Editing a nanobody against a bacterial DUF4143 protein

The target is a bacterial DUF4143 domain-containing protein, or possibly one domain of it: MSYYRTPAGVEIDFIIETAKRRPGSDPRVVAVEVKRAERWDRAWEKALLSLSASAGVKVERMIGVYCGTRAYRFGDVQVWPVADFVKALYGGDVF

The starting binder is a 113-residue nanobody: DVQLQASGGGSVQAGGSLRLSCVASQNLSGAFSMGWYRQVPGSQRERVALIFKDDPEYAGSVEGRFTISRDNAKNSIYLQMNNLKPEDSAVYYCRADYILIYWGQGTQVTVSS

Backbone model:
């Protein structure tokens, strides 16, 4: 996992490479933005969308994590309650 | 790693039905979403059906004819394809979005007129 900041100073909490890099290809990543709020604010998706538009990286997933109870899909951004995100972390082989 | 094994493809005449299965090597409770995509040679993969949490979504071209479902006890998702048309012919891939993205190897569906 990696910490990433865009040229405009917008920060992404996590960057996860999804596959081994091949010669001549951009790294493929999952970007995750985490917020402590119980209500999701659509403005927080800007960092994810900015990274997705960047050259030199292929963003395969954009995930928002927050302290509410409902999951949302806003276009290509998936928003997930922290409880469900933690469950996914423990249930996978990622970490 | 999560491994996905897709099966159930085959050849069928137009109007027929097929049921695709995809078995995951890990508990589906860890996946944010799961779905089926398809690809014809020379084209990009297109989304056919998706489950986000418990809510299914479908491409307009298959709505009303295809049904996606999940069986958590079997770590499996399914695509029931009814009233198949020649334009549904493609390699069908299952995909699961855990924190990382995993793809199955695909299963061929061929619909003859």
């Amino acid at each position: 996992m990696s910490y990433y900041r865009t040229p405009a100073g917008v920060e992404i909490d996590f960057i996860i490479e999804t596959a081994k890099r091949r010669p001549g290809s951009d790294p493929r990543v999952v970007a995750v933005e985490v917020k402590r709020a119980e209500r999701w604010d659509r403005a927080w998706e800007k960092a994810l969308l900015s990274l997705s538009a960047s050259a030199g990286v292929k963003v395969e997933r954009m995930i928002g994590v927050y302290c509410g109870t409902r999951a949302y899909r806003f276009g290509d951004v998936q928003v997930w309650p922290v409880a469900d995100f933690v469950k996914a972390l423990y249930g996978g082989d990622v970490f | 790693d999560v491994q996905l094994q897709a099966s159930g493809g085959g050849s069928v005449q137009a109007g027929g039905s097929l049921r695709l299965s995809c078995v995951a090597s890990q508990n589906l409770s860890g996946a944010f979403s799961m779905g089926w995509y398809r690809q014809v040679p020379g084209s990009q993969r297109e989304r056919v059906a998706l489950i986000f949490k418990d809510d299914p979504e479908y491409a307009g071209s298959v709505e009303g004819r295809f049904t996606i479902s999940r069986d958590n006890a079997k770590n499996s998702i399914y695509l029931q394809m009814n009233n198949l048309k020649p334009e549904d012919s493609a390699v069908y891939y299952c995909r699961a979005d855990y924190i990382l993205i995993y793809w199955g190897q695909g299963t061929q569906v061929t619909v003859s007129s």

The site combines strand residues of the target, including Arg61, Arg73, Gln78 and Trp80, with a helix bearing Asp84, Phe85, Ala88 and Leu89. At the start, the nanobody's CDR1 lies by Trp80, CDR2 by Arg73, and CDR3 reaches Arg61 and the helix. Numbering runs sequentially along each chain, with no antibody scheme.

Every structure and outcome here comes from computational prediction, and nothing was measured. Each round edits the template, meaning the best design so far, and is compared with it.

1. Lys53Asn + Ile99Pro. The binder's Lys53, in CDR2, touches the target's Ala71 and forms a salt bridge with Asp84, while Ile99, in CDR3, rests against Phe85, Ala88 and Leu89. Predicted affinity falls sharply. The variant has no reliable placement on the target. Losing the charge could matter, as could putting a rigid proline at a hydrophobic contact, but the two effects cannot be separated.

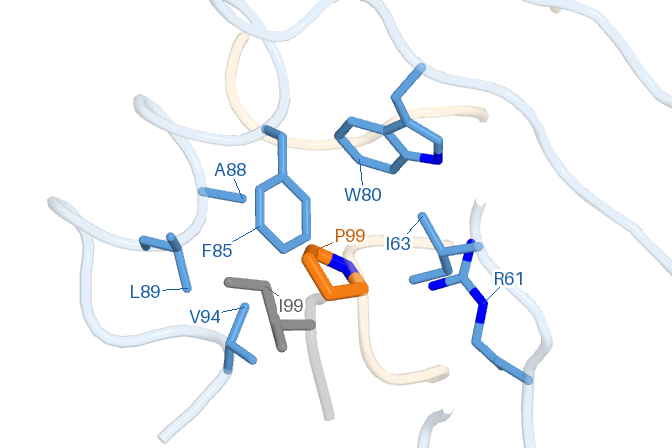
Ile99Pro near the target's Phe85, Ala88 and Leu89, with the old side chain gray, the new one orange and target residues blue. Throughout, dashed lines are the polar contacts of just the one model drawn; the text counts only contacts that most of the models share.

2. Gly30Val. The binder's Gly30, in CDR1, only grazes the target's Ala88. The variant is predicted to bind much more tightly and becomes the template. Valine lies against Lys87 and Ala88, probably covering helix surface that glycine leaves bare. Nearby, the binder's Phe32 gains contact with Arg73 and Gln78. The gain comes despite the loss of the Lys53 salt bridge, so that pairing seems dispensable.

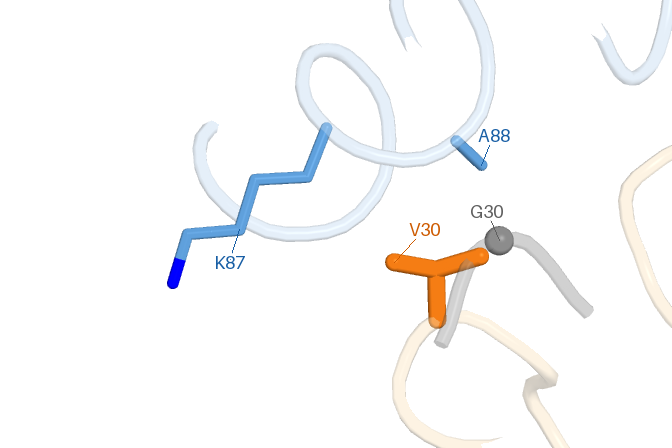
Gly30Val beside the target's Lys87 and Ala88.

3. Phe32Tyr + Leu100Ile. Phe32 now spreads across the target's Ala71, Arg73, Gln78, Val79 and Trp80, and the binder's Leu100 makes a backbone hydrogen bond to Asp93. Predicted binding is greatly reduced, and no dependable pose emerges. Both edits look mild, but an added hydroxyl needs room and a partner, and isoleucine branches right beside the backbone. Either might upset a close fit.

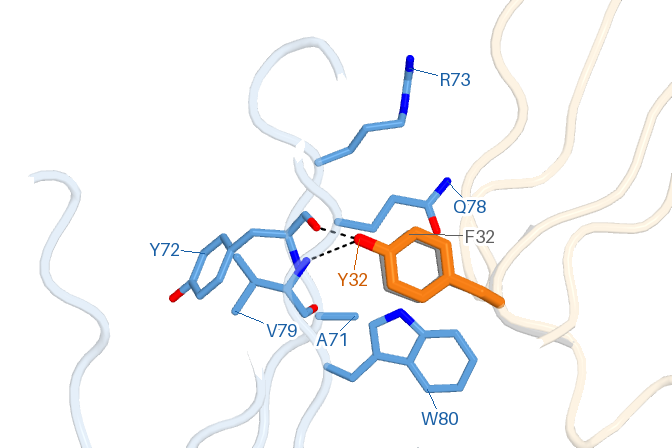
Phe32Tyr among the target's Ala71, Arg73, Gln78 and Trp80.

4. Asp97Gly + Ile101Gly. In CDR3, Asp97 hydrogen-bonds to the target's Gln78 and Ile101 leans on Arg61. Predicted affinity drops steeply, with the nanobody's position left uncertain. Two glycines remove both side chains and probably loosen the loop, making its binding shape costlier to hold.

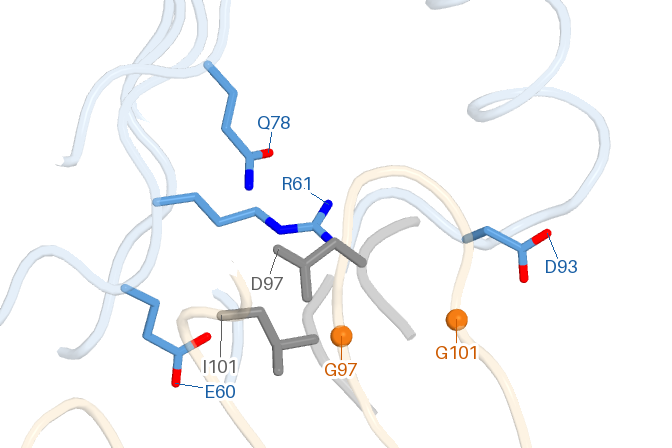
Asp97Gly + Ile101Gly with the target's Glu60, Arg61, Gln78 and Asp93.

5. Ile99Asp. In the template, Ile99 nestles among the target's Trp80, Phe85, Ala88, Leu89 and Val94, and its backbone hydrogen-bonds to Arg61 and Asp93. This variant is predicted to bind far more weakly, and it finds no convincing pose. As a lone edit, it shows that position 99 matters. The likely reason is the cost of stripping water from a charged group to bury it in a hydrophobic pocket.

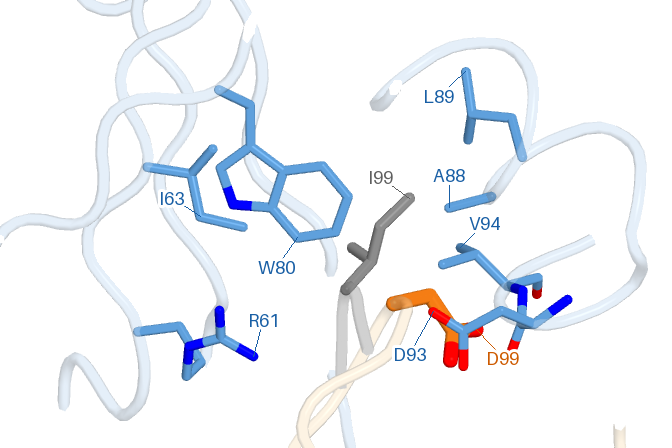
Ile99Asp, with the variant laid onto the template's pose, near the target's Trp80, Ala88, Leu89 and Val94.

6. Lys53Leu + Ile99Trp. Lys53 is down to a contact with the target's Ala71, while Ile99 occupies the hydrophobic pocket. A large fall in predicted affinity follows, and the complex cannot be placed with confidence. Tryptophan is hydrophobic but may be too bulky for this pocket, although the edit at 53 could also contribute.

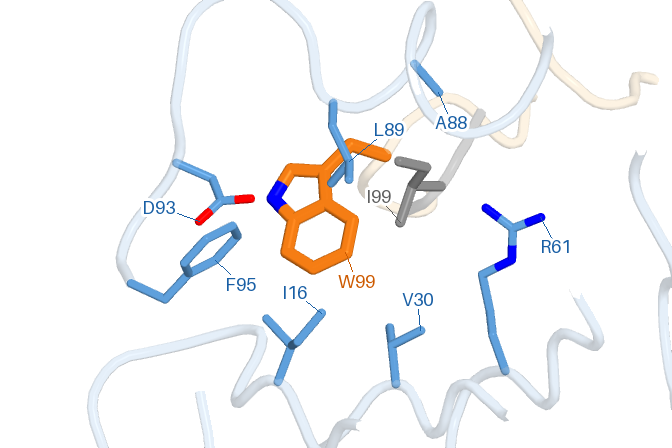
Ile99Trp near the target's Ile16, Val30, Arg61 and Leu89.

7. Phe32His + Leu50Ile. Phe32 covers the target's strand surface around Gln78 and Trp80, and the binder's Leu50, in CDR2, just brushes Arg73. Predicted binding is much reduced, with no trustworthy pose. Since Leu50 offers so little contact, the more polar ring at 32 is the natural suspect, though isoleucine could also disturb the nanobody's own packing.

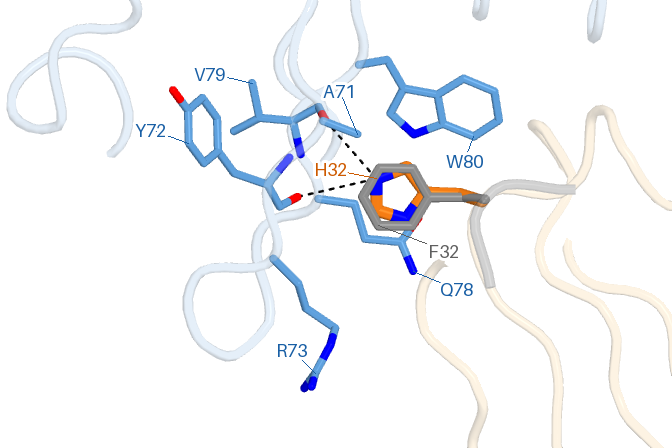
Phe32His beside the target's Arg73, Gln78, Val79 and Trp80.

8. Phe32Thr + Phe52Trp. These two binder rings share a patch, both touching the target's Ala71 and Arg73, with Phe52 also meeting Tyr72. The pair is predicted to bind much more weakly. No clear binding arrangement remains. Shrinking one side chain while enlarging its neighbor may leave a gap in one place and crowding in another.

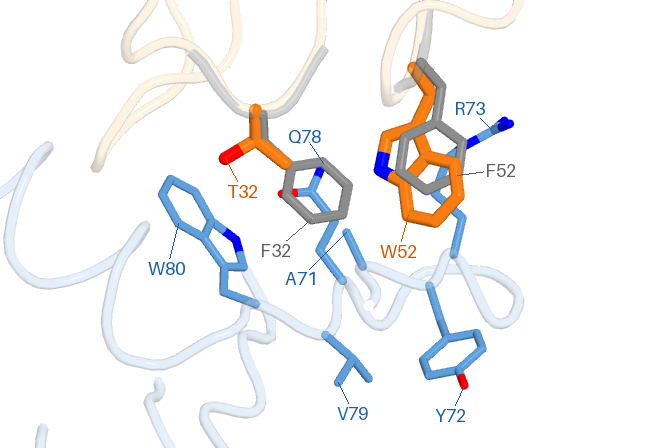
Phe32Thr + Phe52Trp, with the variant laid onto the template's pose, by the target's Ala71, Tyr72, Arg73 and Trp80.

9. Tyr102Asn. Tyr102, at the end of CDR3, hydrogen-bonds to the target's Asp93, including its backbone. Predicted affinity falls a long way. Asparagine makes no lasting contact, the pose shifts, and the binder's Val30 loses Ala88 while Phe32 loses Ala71 and Arg73. Asparagine can form hydrogen bonds too, but it is probably too short to reach Asp93 from here.

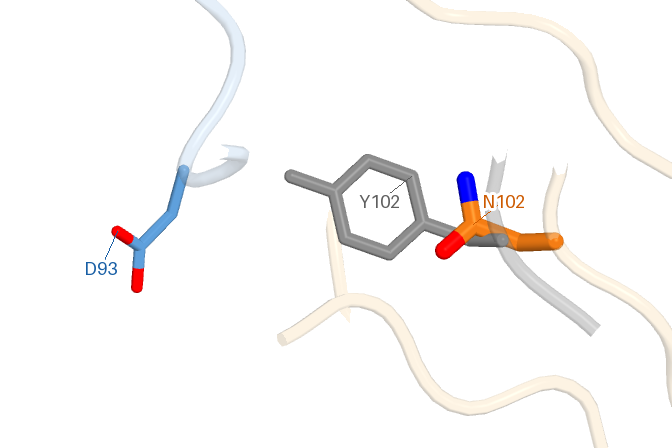
Tyr102Asn and the target's Asp93.

10. Phe32Leu + Ile101Pro. Phe32 still spans the target's surface from Ala71 to Trp80, and Ile101 touches Arg61. Predicted affinity rises, and this pair becomes the template. In a shifted pose, Leu32 sits against Trp80, Asp84 and Ala88, and Pro101 meets Glu60 as well as Arg61. The binder's Ser33 gains a hydrogen bond to Gln78 and Phe52 extends to Gln78 and Trp80, though Asp97 loses its bond to Gln78. Leucine may suit the junction of strand and helix, and proline may steady CDR3, but neither is tested alone.

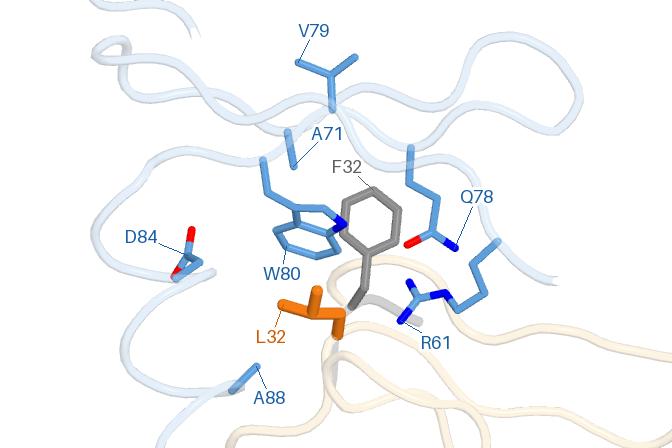
Phe32Leu among the target's Gln78, Trp80, Asp84 and Ala88.

11. Leu50Val + Ile99Arg. Leu50 lies against the target's Arg73, while Ile99 contacts Phe85, Ala88, Leu89 and Val94 and bonds to Arg61 through its backbone. Predicted binding is severely reduced. The nanobody adopts a different pose, with Val50 making no steady contact and Arg99 over by Ala71, Tyr72 and Arg73. Together with round 5, this suggests that the pocket accepts neither sign of charge.

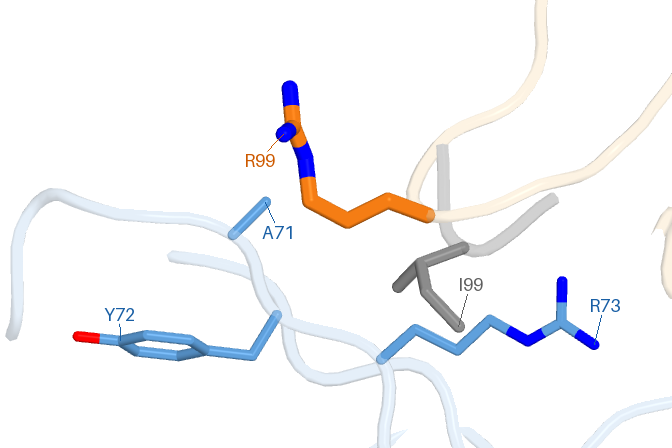
Ile99Arg, with the old binder laid onto the new pose, by the target's Ala71, Tyr72 and Arg73.

12. Leu50Asp + Ile99Val. The same two binder residues change, Leu50 beside the target's Arg73 and Ile99 in the pocket. The variant is predicted to bind more tightly and takes over as the template. Asp50 forms a salt bridge with Arg73. Val99 keeps Phe85 and Leu89, and its backbone bonds to Asp93 as well as Arg61. In CDR1, Gln26 gains a hydrogen bond to the backbone of the target's Phe95, and Val30 picks up Ala88 and Gly91. Charge pairing and a compact hydrophobic fit are both plausible contributors, so the credit stays with the pair.

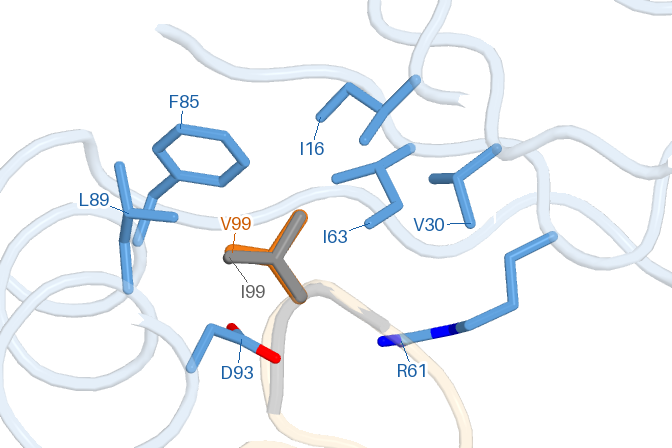
Ile99Val near the target's Arg61, Phe85, Leu89 and Asp93.

13. Leu32Tyr + Leu100Asn. Leu32 touches the target's Trp80, Asp84 and Ala88. Leu100 contacts the target's Ile16, Val30 and Asp93, with a backbone hydrogen bond to the last. Predicted affinity falls heavily, and the pose becomes unreliable. Tyrosine may crowd position 32, while asparagine brings a polar amide to a largely hydrophobic patch. Either could account for the loss.

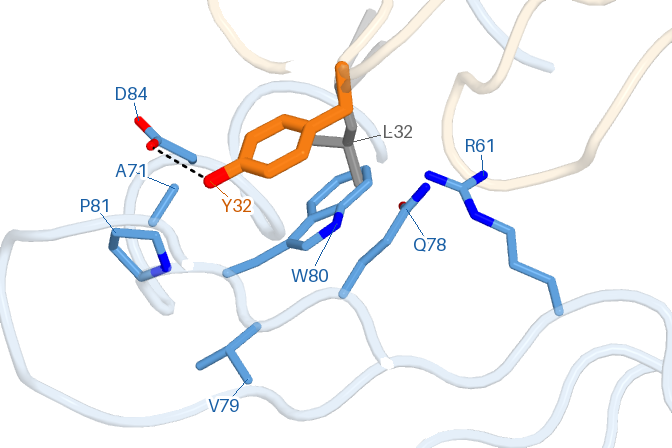
Leu32Tyr beside the target's Gln78, Trp80 and Asp84.

14. Phe52Tyr. The binder's Phe52 lies across the target's Ala71, Tyr72, Arg73, Gln78 and Trp80. Predicted binding is reduced. Tyrosine keeps most of these contacts and adds hydrogen bonds to the backbone of Tyr72 and Val79, but Ala71 is lost, as is the contact between the binder's Leu100 and the target's Val30. The contacts do not clearly explain the result; perhaps the new bonds fail to repay the cost of burying a hydroxyl.

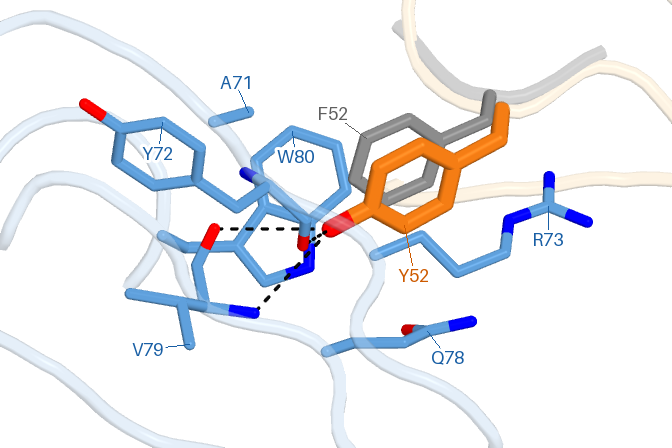
Phe52Tyr with the target's Tyr72, Arg73, Val79 and Trp80.

15. Ser33Arg + Tyr102Asp. The binder's Ser33 hydrogen-bonds to the target's Gln78, and Tyr102 to Asp93. The result is predicted to bind far more weakly. In a different pose, Arg33 forms a salt bridge with Glu60 but also sits near the like-charged Arg61, and Asp102 has no stable contact. Arginine may be too large for the serine's place, and Asp93 would be expected to repel another aspartate.

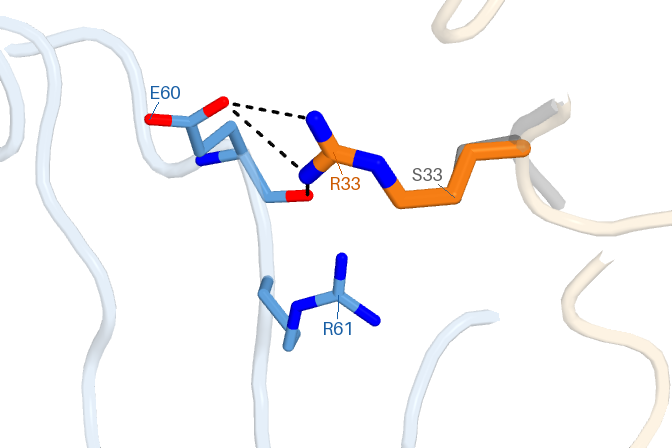
Ser33Arg, with the old binder laid onto the new pose, near the target's Glu60 and Arg61.

16. Pro101Tyr + Tyr102Ser. Pro101 rests on the target's Glu60 and Arg61, next to the bond from Tyr102 to Asp93. Predicted affinity declines sharply. Tyr101 retains only Arg61, and Ser102 holds no steady contact. CDR3 gains some contacts elsewhere, but the binder's Gln26 and Ser33 lose their hydrogen bonds. Moving the tyrosine along by one position apparently does not replace its role, and losing proline may also relax the loop.

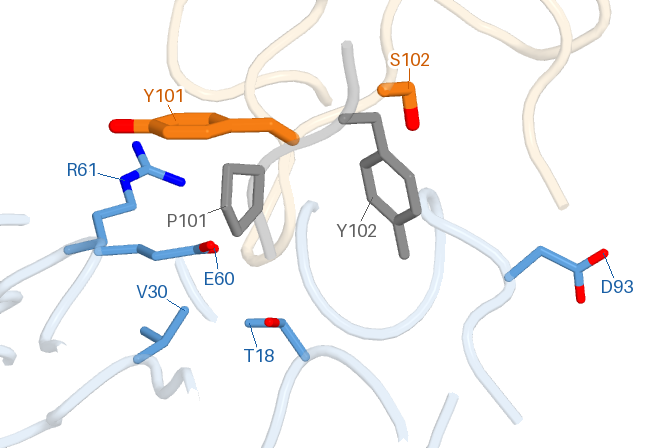
Pro101Tyr + Tyr102Ser by the target's Glu60, Arg61 and Asp93.

17. Tyr98Trp + Tyr102Asp. Tyr98, in CDR3, touches the target's Ala88 and Gly92 and makes a backbone hydrogen bond to Arg61, while Tyr102 bonds to Asp93. Predicted binding is strongly reduced. Trp98 adds Gly91 but loses the Arg61 bond, and Asp102 fails to engage. The binder's Val30 loses Ala88 and Gly91, and Gln26 loses its hydrogen bond. The larger ring may displace CDR1, though round 9 suggests that removing Tyr102 could be enough.

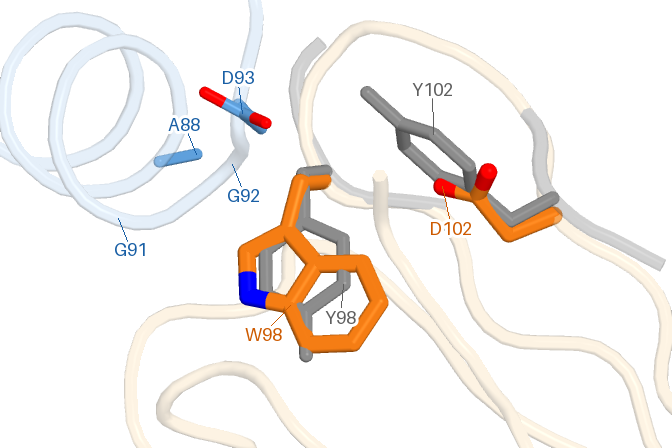
Tyr98Trp + Tyr102Asp near the target's Ala88, Gly91, Gly92 and Asp93.

The best design is the template from round 12, carrying Gly30Val + Phe32Leu + Leu50Asp + Ile99Val + Ile101Pro. It has a confidently modelled interface and is predicted to bind far more tightly than the start.

Its sequence is: DVQLQASGGGSVQAGGSLRLSCVASQNLSVALSMGWYRQVPGSQRERVADIFKDDPEYAGSVEGRFTISRDNAKNSIYLQMNNLKPEDSAVYYCRADYVLPYWGQGTQVTVSS

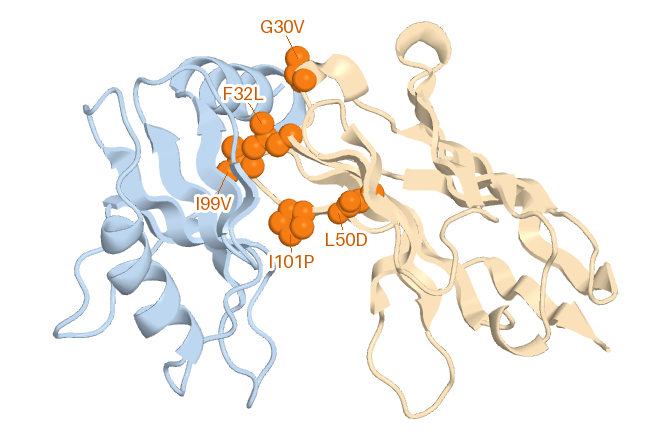
The whole final complex, with the target pale blue, the binder pale orange and side chains that differ from the start shown as orange spheres.

Against this target, the predictions favor compact hydrophobic side chains at the core. Binder position 99 suits valine or isoleucine against the target's Phe85 and Leu89, and valine at 30 covers the helix at Lys87 and Ala88. Leucine at 32 by Trp80, leucine at 100 by Ile16 and proline at 101 by Arg61 complete the best design, though their support comes from paired edits. At 52, phenylalanine is preferred to tyrosine.

Around that core, the favored polar contacts are Tyr102 reaching the target's Asp93, Ser33 bonding to Gln78, and the CDR3 backbone bonding to Arg61 and Asp93. The target's Arg73 is matched by acidic binder residues, Asp50 and Glu57.

The clearest things to avoid are a charge at 99 and a short replacement for Tyr102. Proline or tryptophan at 99, polar side chains at 32 and glycines at 97 and 101 also look unfavorable, although each appears only alongside another edit.